How does an antibody hold a surface that mixes long, charged side chains with exposed hydrophobic ones? This site on beta-mammal toxin Css4 spans a helix and neighboring loops, where arginine and lysine sit close to leucine and tyrosine. Covering it means displacing water from both kinds of surface.

The target sequence: MNSLLMITACLALVGTVWAKEGYLVNSYTGCKFECFKLGDNDYCLRECRQQYGKGSGGYCYAFGCWCTHLYEQAVVWPLPNKTCNGK

The starting antibody Fv: VH: QVQLVQSGAEVKKPGASVKVSCKASGYTSTDADINWVRQAPGQGLEWMGEIIVDSGKTYYDEKFQGRVTMTRDTSISTAYMELSRLRSDDTAVYYCARTEYEDGGAMKYWGQGTTVTVSS VL: DIQMTQSPSFLSASVGDRVTITCRASQSIYNLLAWYQQKPEKAPKRLIYKASTLDSGVPSRFSGSGSGTEFTLTISSLQPEDFATYYCQQLFGLPSTFGQGTKLEIK

Structure prediction before any mutation:
Amino acid sequence: MNSLLMITACLALVGTVWAKEGYLVNSYTGCKFECFKLGDNDYCLRECRQQYGKGSGGYCYAFGCWCTHLYEQAVVWPLPNKTCNGK
Amino acid sequence: QVQLVQSGAEVKKPGASVKVSCKASGYTSTDADINWVRQAPGQGLEWMGEIIVDSGKTYYDEKFQGRVTMTRDTSISTAYMELSRLRSDDTAVYYCARTEYEDGGAMKYWGQGTTVTVSS
Amino acid sequence: DIQMTQSPSFLSASVGDRVTITCRASQSIYNLLAWYQQKPEKAPKRLIYKASTLDSGVPSRFSGSGSGTEFTLTISSLQPEDFATYYCQQLFGLPSTFGQGTKLEIK
Repeated sequence: MNSLLMITACLALVGTVWAKEGYLVNSYTGCKFECFKLGDNDYCLRECRQQYGKGSGGYCYAFGCWCTHLYEQAVVWPLPNKTCNGK
Repeated sequence: QVQLVQSGAEVKKPGASVKVSCKASGYTSTDADINWVRQAPGQGLEWMGEIIVDSGKTYYDEKFQGRVTMTRDTSISTAYMELSRLRSDDTAVYYCARTEYEDGGAMKYWGQGTTVTVSS
Repeated sequence: DIQMTQSPSFLSASVGDRVTITCRASQSIYNLLAWYQQKPEKAPKRLIYKASTLDSGVPSRFSGSGSGTEFTLTISSLQPEDFATYYCQQLFGLPSTFGQGTKLEIK
């Protein structure tokens, strides 16, 4: 049994089951929300839920707030037509 | 299946406090919240607040800020809601309900309700 | 706070009728809306989440639609056991507010 077939099946399952995740973005500035206490992080959790709804999770990953369990239409960093501070 | 079992009915006098428990069974480890919702006799559902099971962080409706405290003990899978300085208009059925993040935070499992009667 | 307005507050219909209950949000909540059914002396039961996703075990005569600010719950052919009060709830903002409810009575 080749791993290619197994990988394809796993990707299909992930694509249909996985909740959306991504970096919390400020929709006005296009910037990520920065954080310094990695992992469990009260600020990131609060900010993720405030932007994406009460079903969301959040933690600090690589110094940015990472939000979990997002609704399908949620917009995460990077914004398609805006870079942080207009650069 | 998850089941939520709440503590029994309470009769209280104005000015007292009440603490309602909500014990989960059939629990699998998932990202979840416990919500508290009340319903006065003949009235609609009123969201009071939530507690995030993993972190213990809470969010309260402003109407209850300063009078409500929500806690949980993960070692016994139990959430608690305490309402202080009770008034007659706090007479209601109090429900706990569990959300699932995958479902957009909608409350899938509900406790049976706890009747709290506040009378002079 | 996000306000949820249900209409009608009371609805009288016959078995077999198609009924529609509307819920309006004071701002966009995307699809983060749930519908609940509550019978007298019972806890609410979730029917629909994410505006249109039917819970398992809920009869297919129930359906939900809408996004943004306007949402509907439809019962395509009313049954005697559908006599209940129905609530919508927004799940985007905190406090996570409910509509005031729609009491469905059978003529």

Every structure and outcome here is computed, with nothing measured at the bench. Numbering runs sequentially along each chain. Antibody residues are labeled heavy or light, and all others belong to the toxin.

The first candidate changes heavy tyrosine 101 to tryptophan in CDR-H3, where the tyrosine hydrogen-bonds to the toxin's Arg49 and rests against His69. The predicted effect on binding is favorable. Tryptophan lies against Arg49, Gly55, Gly57 and His69, so its broader ring probably outweighs the lost hydrogen bond. This becomes the baseline, the design that replacements are made on and compared with.

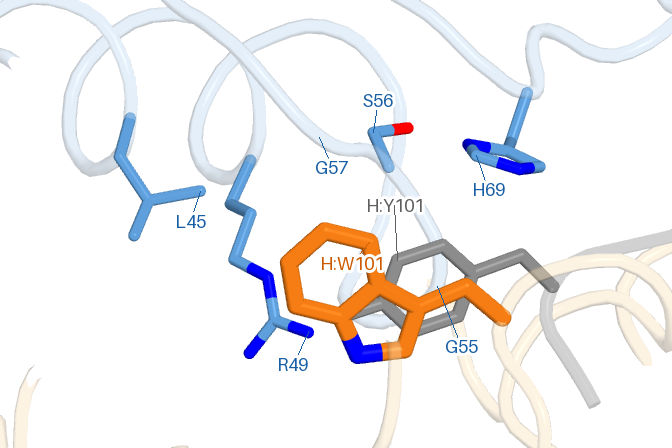
Heavy tyrosine 101 (gray) to tryptophan (orange), with toxin residues including Arg49, Gly55, Gly57 and His69 in blue. Each close-up shows one of several predicted models, with close polar atoms joined by dashes; the text counts only contacts that most of the models share.

Next, heavy tryptophan 101 to tyrosine is paired with light leucine 91 to glutamine. The tryptophan covers the patch just described, while the CDR-L3 leucine touches Lys54 and shares a backbone hydrogen bond with it. The model says the pair greatly weakens the interface. No reliable pose emerges, and the blame cannot be divided.

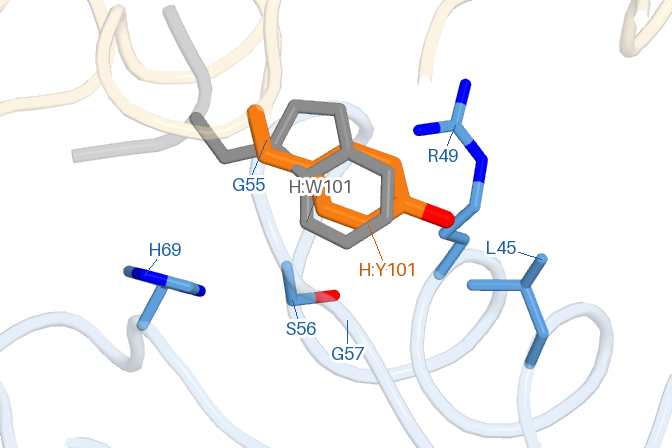
Heavy tryptophan 101 to tyrosine, near toxin Arg49, Gly55 and His69.

In CDR-H2, heavy isoleucine 52 to aspartate replaces a side chain nestled against Leu45 and Arg49. Our model estimates that binding falls sharply. There is no dependable structure to inspect, but a short, charged group is probably a poor partner for the toxin's leucine.

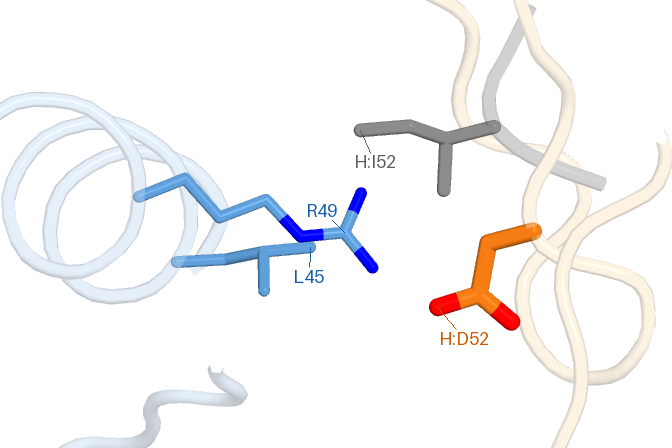
Heavy isoleucine 52 to aspartate, beside toxin Leu45 and Arg49.

Another candidate combines heavy glutamate 50 to tryptophan with light serine 96 to alanine. The glutamate forms salt bridges with Arg49 and Lys54, and the serine touches Lys54. The prediction is strongly unfavorable, with no settled pose. Trading an acid between positive charges for a bulky ring is a plausible cause, though neither replacement is tested alone.

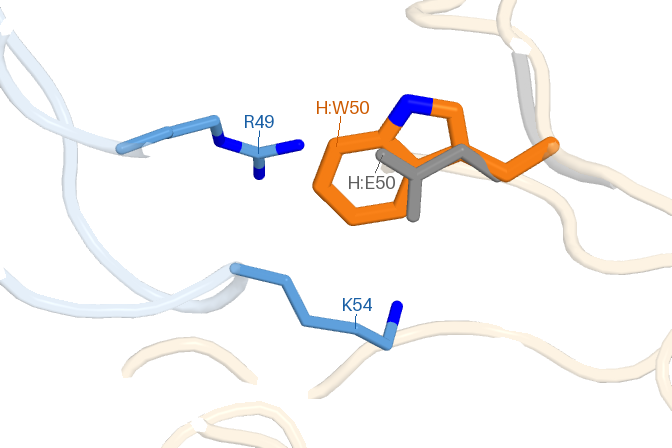
Heavy glutamate 50 to tryptophan, overlaid on the earlier pose with toxin Arg49 and Lys54.

Heavy glycine 105 to glutamine adds a side chain where CDR-H3 grazes Lys54 and Gly55. The model says this severely weakens the interface, and it cannot place the complex with confidence. The loop may need glycine's small size or backbone freedom.

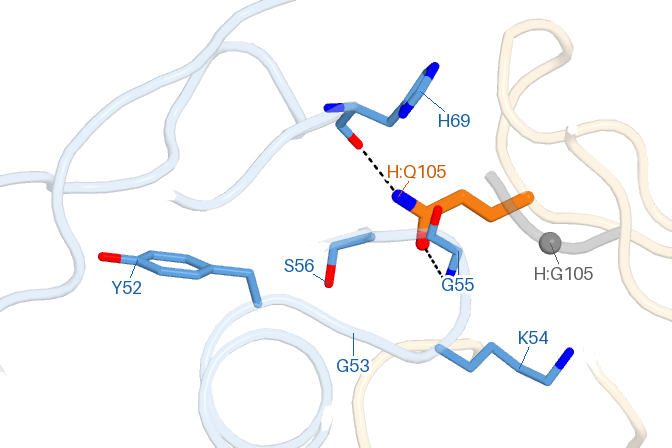
Heavy glycine 105 to glutamine, near toxin Lys54 and Gly55.

Heavy aspartate 54 to asparagine neutralizes a CDR-H2 charge lying near the toxin's Asp40. Our model estimates that binding is about unchanged, so the baseline stays. Asparagine finds no steady contact, and the apparent repulsion probably costs little.

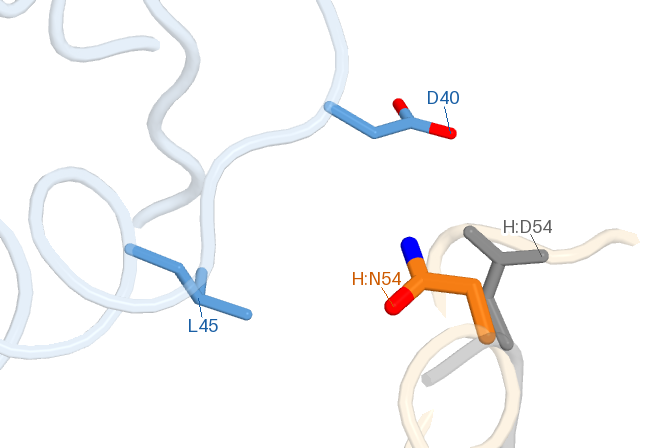
Heavy aspartate 54 to asparagine, with toxin Asp40 and Leu45.

Heavy threonine 99 to serine trims a CDR-H3 residue that only brushes Lys54. The predicted effect is favorable, and serine joins the baseline. It hydrogen-bonds to Lys54, perhaps because losing the methyl group leaves more room around the lysine.

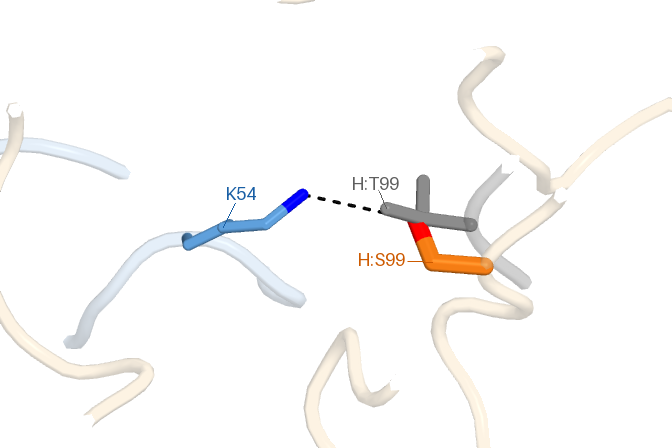
Heavy threonine 99 to serine, beside toxin Lys54.

Along the same loop, heavy glycine 104 to aspartate alters a residue in faint contact with Gly55. The model says the interface becomes much weaker. Aspartate merely skims Lys54 and Gly55, while heavy Trp47 and heavy Gly105 gain contacts with Lys54. These contacts do not explain the loss.

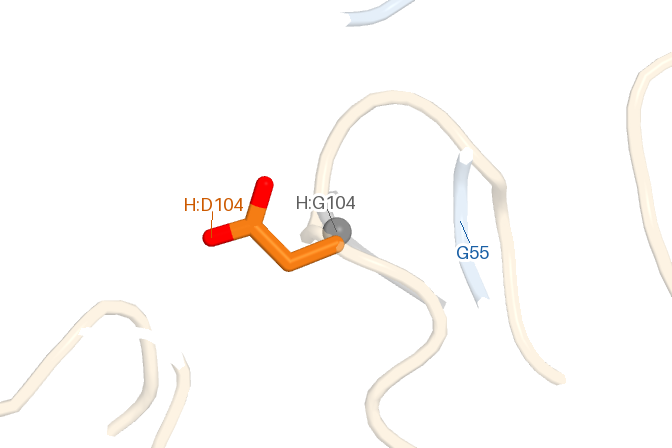
Heavy glycine 104 to aspartate, near toxin Gly55.

Heavy isoleucine 52 to glutamate puts a longer acid where isoleucine meets Leu45 and Arg49. Our model estimates diminished binding. Glutamate hardly engages either residue, and despite added contacts elsewhere, heavy Asp33 loses a salt bridge that it makes with Lys54 in the baseline. As with aspartate, the likely problem is lost hydrophobic packing.

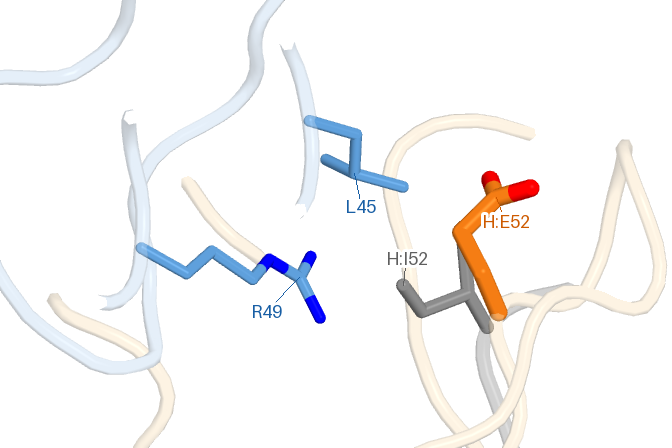
Heavy isoleucine 52 to glutamate, beside toxin Leu45 and Arg49.

Heavy tryptophan 101 to tyrosine now comes alone, changing the ring that covers Arg49, Gly55, Gly57 and His69. The prediction is unfavorable. Tyrosine reaches the same residues and hydrogen-bonds to Arg49, while light Leu32 loses touch with Tyr71. How fully the ring covers this patch may matter more than which residues it reaches.

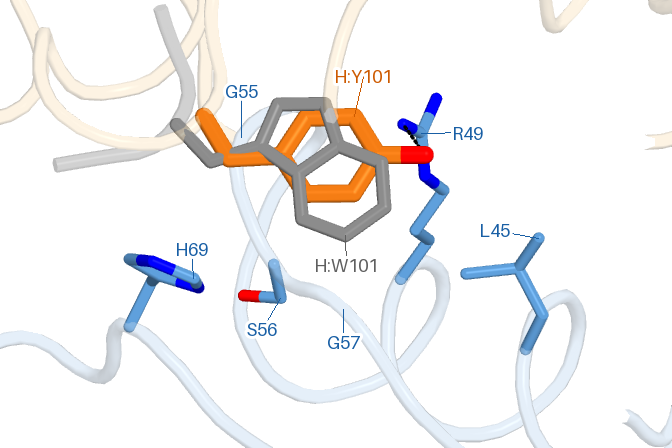
Heavy tryptophan 101 to tyrosine, with toxin Arg49, Gly55, Gly57 and His69.

Light serine 96 to aspartate places an acid where CDR-L3 touches Lys54. The model says this greatly weakens the interface. A salt bridge does form, but Lys54 loses its contacts with heavy Asp33, heavy Ser99 and light Leu94. The new charge seems to disrupt an arrangement that already serves the lysine well.

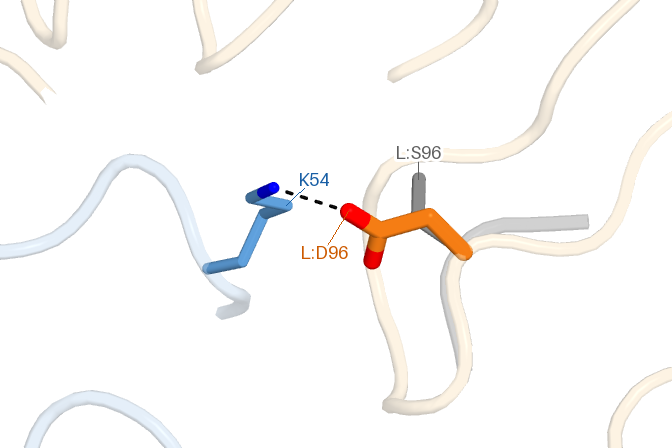
Light serine 96 to aspartate, beside toxin Lys54.

Heavy tryptophan 101 to tyrosine and light leucine 91 to glutamine are paired again, now with heavy Ser99 present. The tryptophan spans the patch between Arg49 and His69, and the leucine holds Lys54. Our model estimates reduced binding. Glutamine preserves the leucine's contacts, while tyrosine lies along Gly55, Ser56, Gly57 and His69 without Arg49. Since tyrosine alone is also a setback, glutamine need not be responsible.

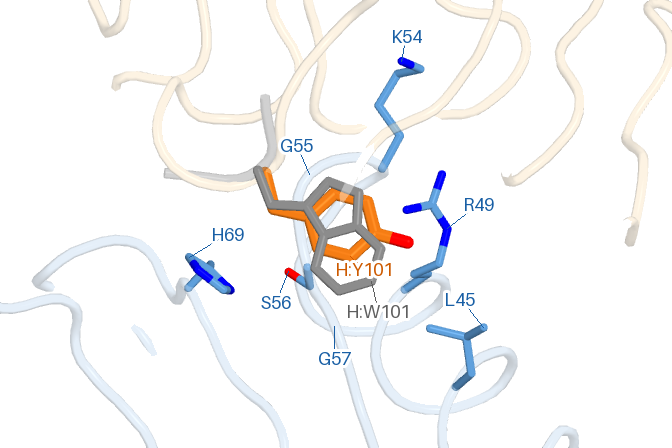
Heavy tryptophan 101 to tyrosine, with toxin Arg49, Lys54, Ser56 and His69.

Light serine 96 to arginine swaps a small neighbor of Lys54 for a long, positive one. The predicted effect is strongly unfavorable. No trustworthy pose results, but crowding and repulsion from the lysine are both plausible.

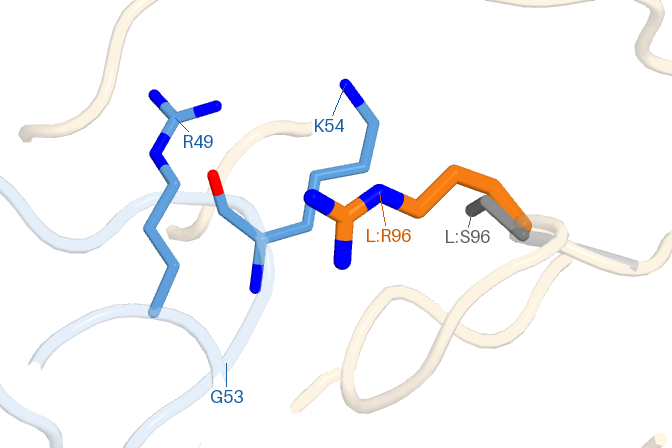
Light serine 96 to arginine, overlaid on the earlier pose with toxin Arg49, Gly53 and Lys54.

Heavy tryptophan 101 to asparagine removes the ring lying over Arg49, Gly55, Gly57 and His69. The model says the interface weakens. Asparagine hydrogen-bonds to Arg49 and touches Gly55 and His69 but misses Gly57, and light Leu91 stops packing against Lys54. Again, a hydrogen bond appears to be a poor substitute for a broad ring.

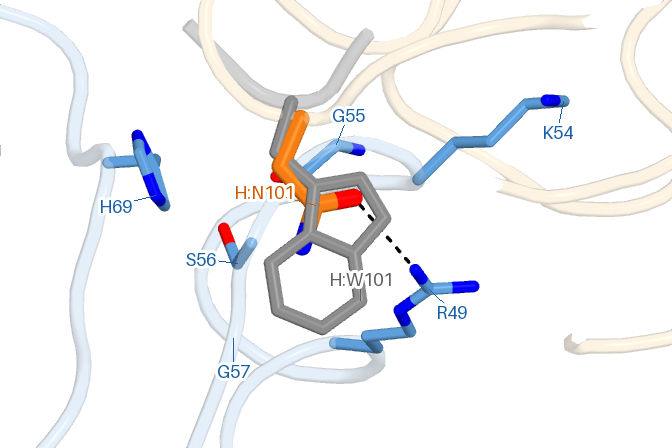
Heavy tryptophan 101 to asparagine, near toxin Arg49, Gly55 and His69.

The next candidate joins heavy isoleucine 52 to leucine with heavy serine 99 to glycine. The isoleucine contacts Leu45 and Arg49, and the serine hydrogen-bonds to Lys54. Our model estimates essentially unchanged binding, and neither is kept. Leucine retains the packing, while glycine has no steady contact. Unless the effects cancel, serine's earlier benefit may owe more to small size than to its hydrogen bond.

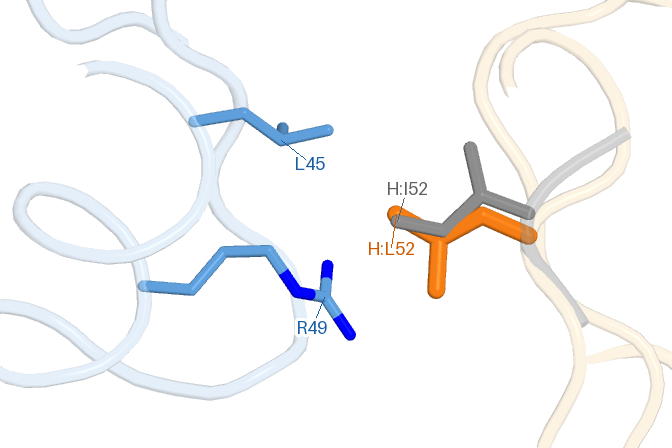
Heavy isoleucine 52 to leucine, beside toxin Leu45 and Arg49.

Heavy lysine 57 to tyrosine comes with light leucine 94 to tyrosine. The CDR-H2 lysine forms a salt bridge with Asp42, and the CDR-L3 leucine touches Lys54. The prediction is favorable, and both enter the baseline. Heavy Tyr57 leans on Arg46, while light Tyr94 hydrogen-bonds to Arg49 and lies against it and Lys54. Heavy Tyr59, heavy Gly105 and light Phe92 also gain contacts. Aromatic rings suit long, positive side chains, which may explain the gain, but neither replacement can claim it alone.

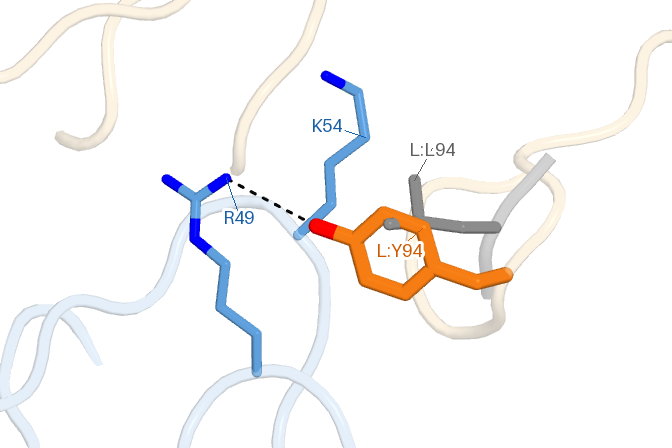
Light leucine 94 to tyrosine, with toxin Arg49 and Lys54.

Heavy isoleucine 52 to tyrosine brings a ring to the position touching Leu45 and Arg49. The model says this strengthens the interface, and it is kept. Tyrosine settles against Leu45, which heavy Tyr57 now also reaches. Heavy Ser55 hydrogen-bonds to Asp42, and heavy Trp47 meets Lys54. Better coverage of the helix probably offsets the links lost between heavy Asp33 and Lys54 and between heavy Tyr59 and Arg49.

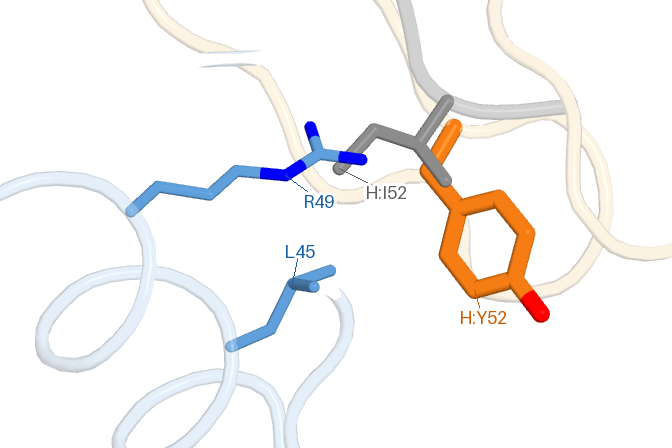
Heavy isoleucine 52 to tyrosine, beside toxin Leu45 and Arg49.

That candidate is the best of the series, carrying heavy Tyr52, Tyr57, Ser99 and Trp101 together with light Tyr94. It is predicted to bind far better than the start, and its interface is modelled with confidence.

Its sequence: VH: QVQLVQSGAEVKKPGASVKVSCKASGYTSTDADINWVRQAPGQGLEWMGEIYVDSGYTYYDEKFQGRVTMTRDTSISTAYMELSRLRSDDTAVYYCARSEWEDGGAMKYWGQGTTVTVSS VL: DIQMTQSPSFLSASVGDRVTITCRASQSIYNLLAWYQQKPEKAPKRLIYKASTLDSGVPSRFSGSGSGTEFTLTISSLQPEDFATYYCQQLFGYPSTFGQGTKLEIK

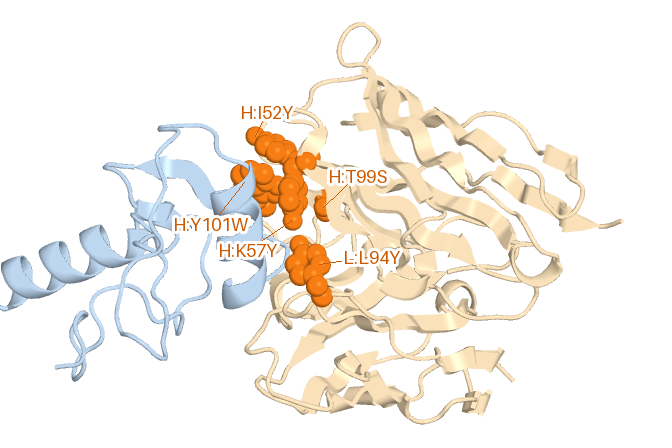
The final complex, with the toxin in pale blue, the antibody in pale orange and side chains that differ from the start as orange spheres.

The predictions favor a binder that surrounds the toxin's Arg49 and Lys54 with well-placed polar partners. Heavy Asp33 and Glu50 supply the negative charge, while heavy Asn35, heavy Ser99 and the backbones of heavy Gly105 and light Leu91 hydrogen-bond to the lysine. Nearby, small and neutral residues fare best: serine at heavy 99 and light 96, and glycine at heavy 104 and 105.

Around that center, the predictions favor aromatic surface: tryptophan at heavy 101 over Gly55, Gly57 and His69, tyrosine at heavy 52 against Leu45, and tyrosines at heavy 57 and light 94, tested only as a pair. Light Tyr30, Leu32 and Phe92 cover the toxin's Tyr71. The things to avoid are acids at heavy 52, either charge at light 96, smaller side chains at heavy 101 and, probably, losing the acid at heavy 50. On this site, an added salt bridge or hydrogen bond does not by itself improve predicted binding.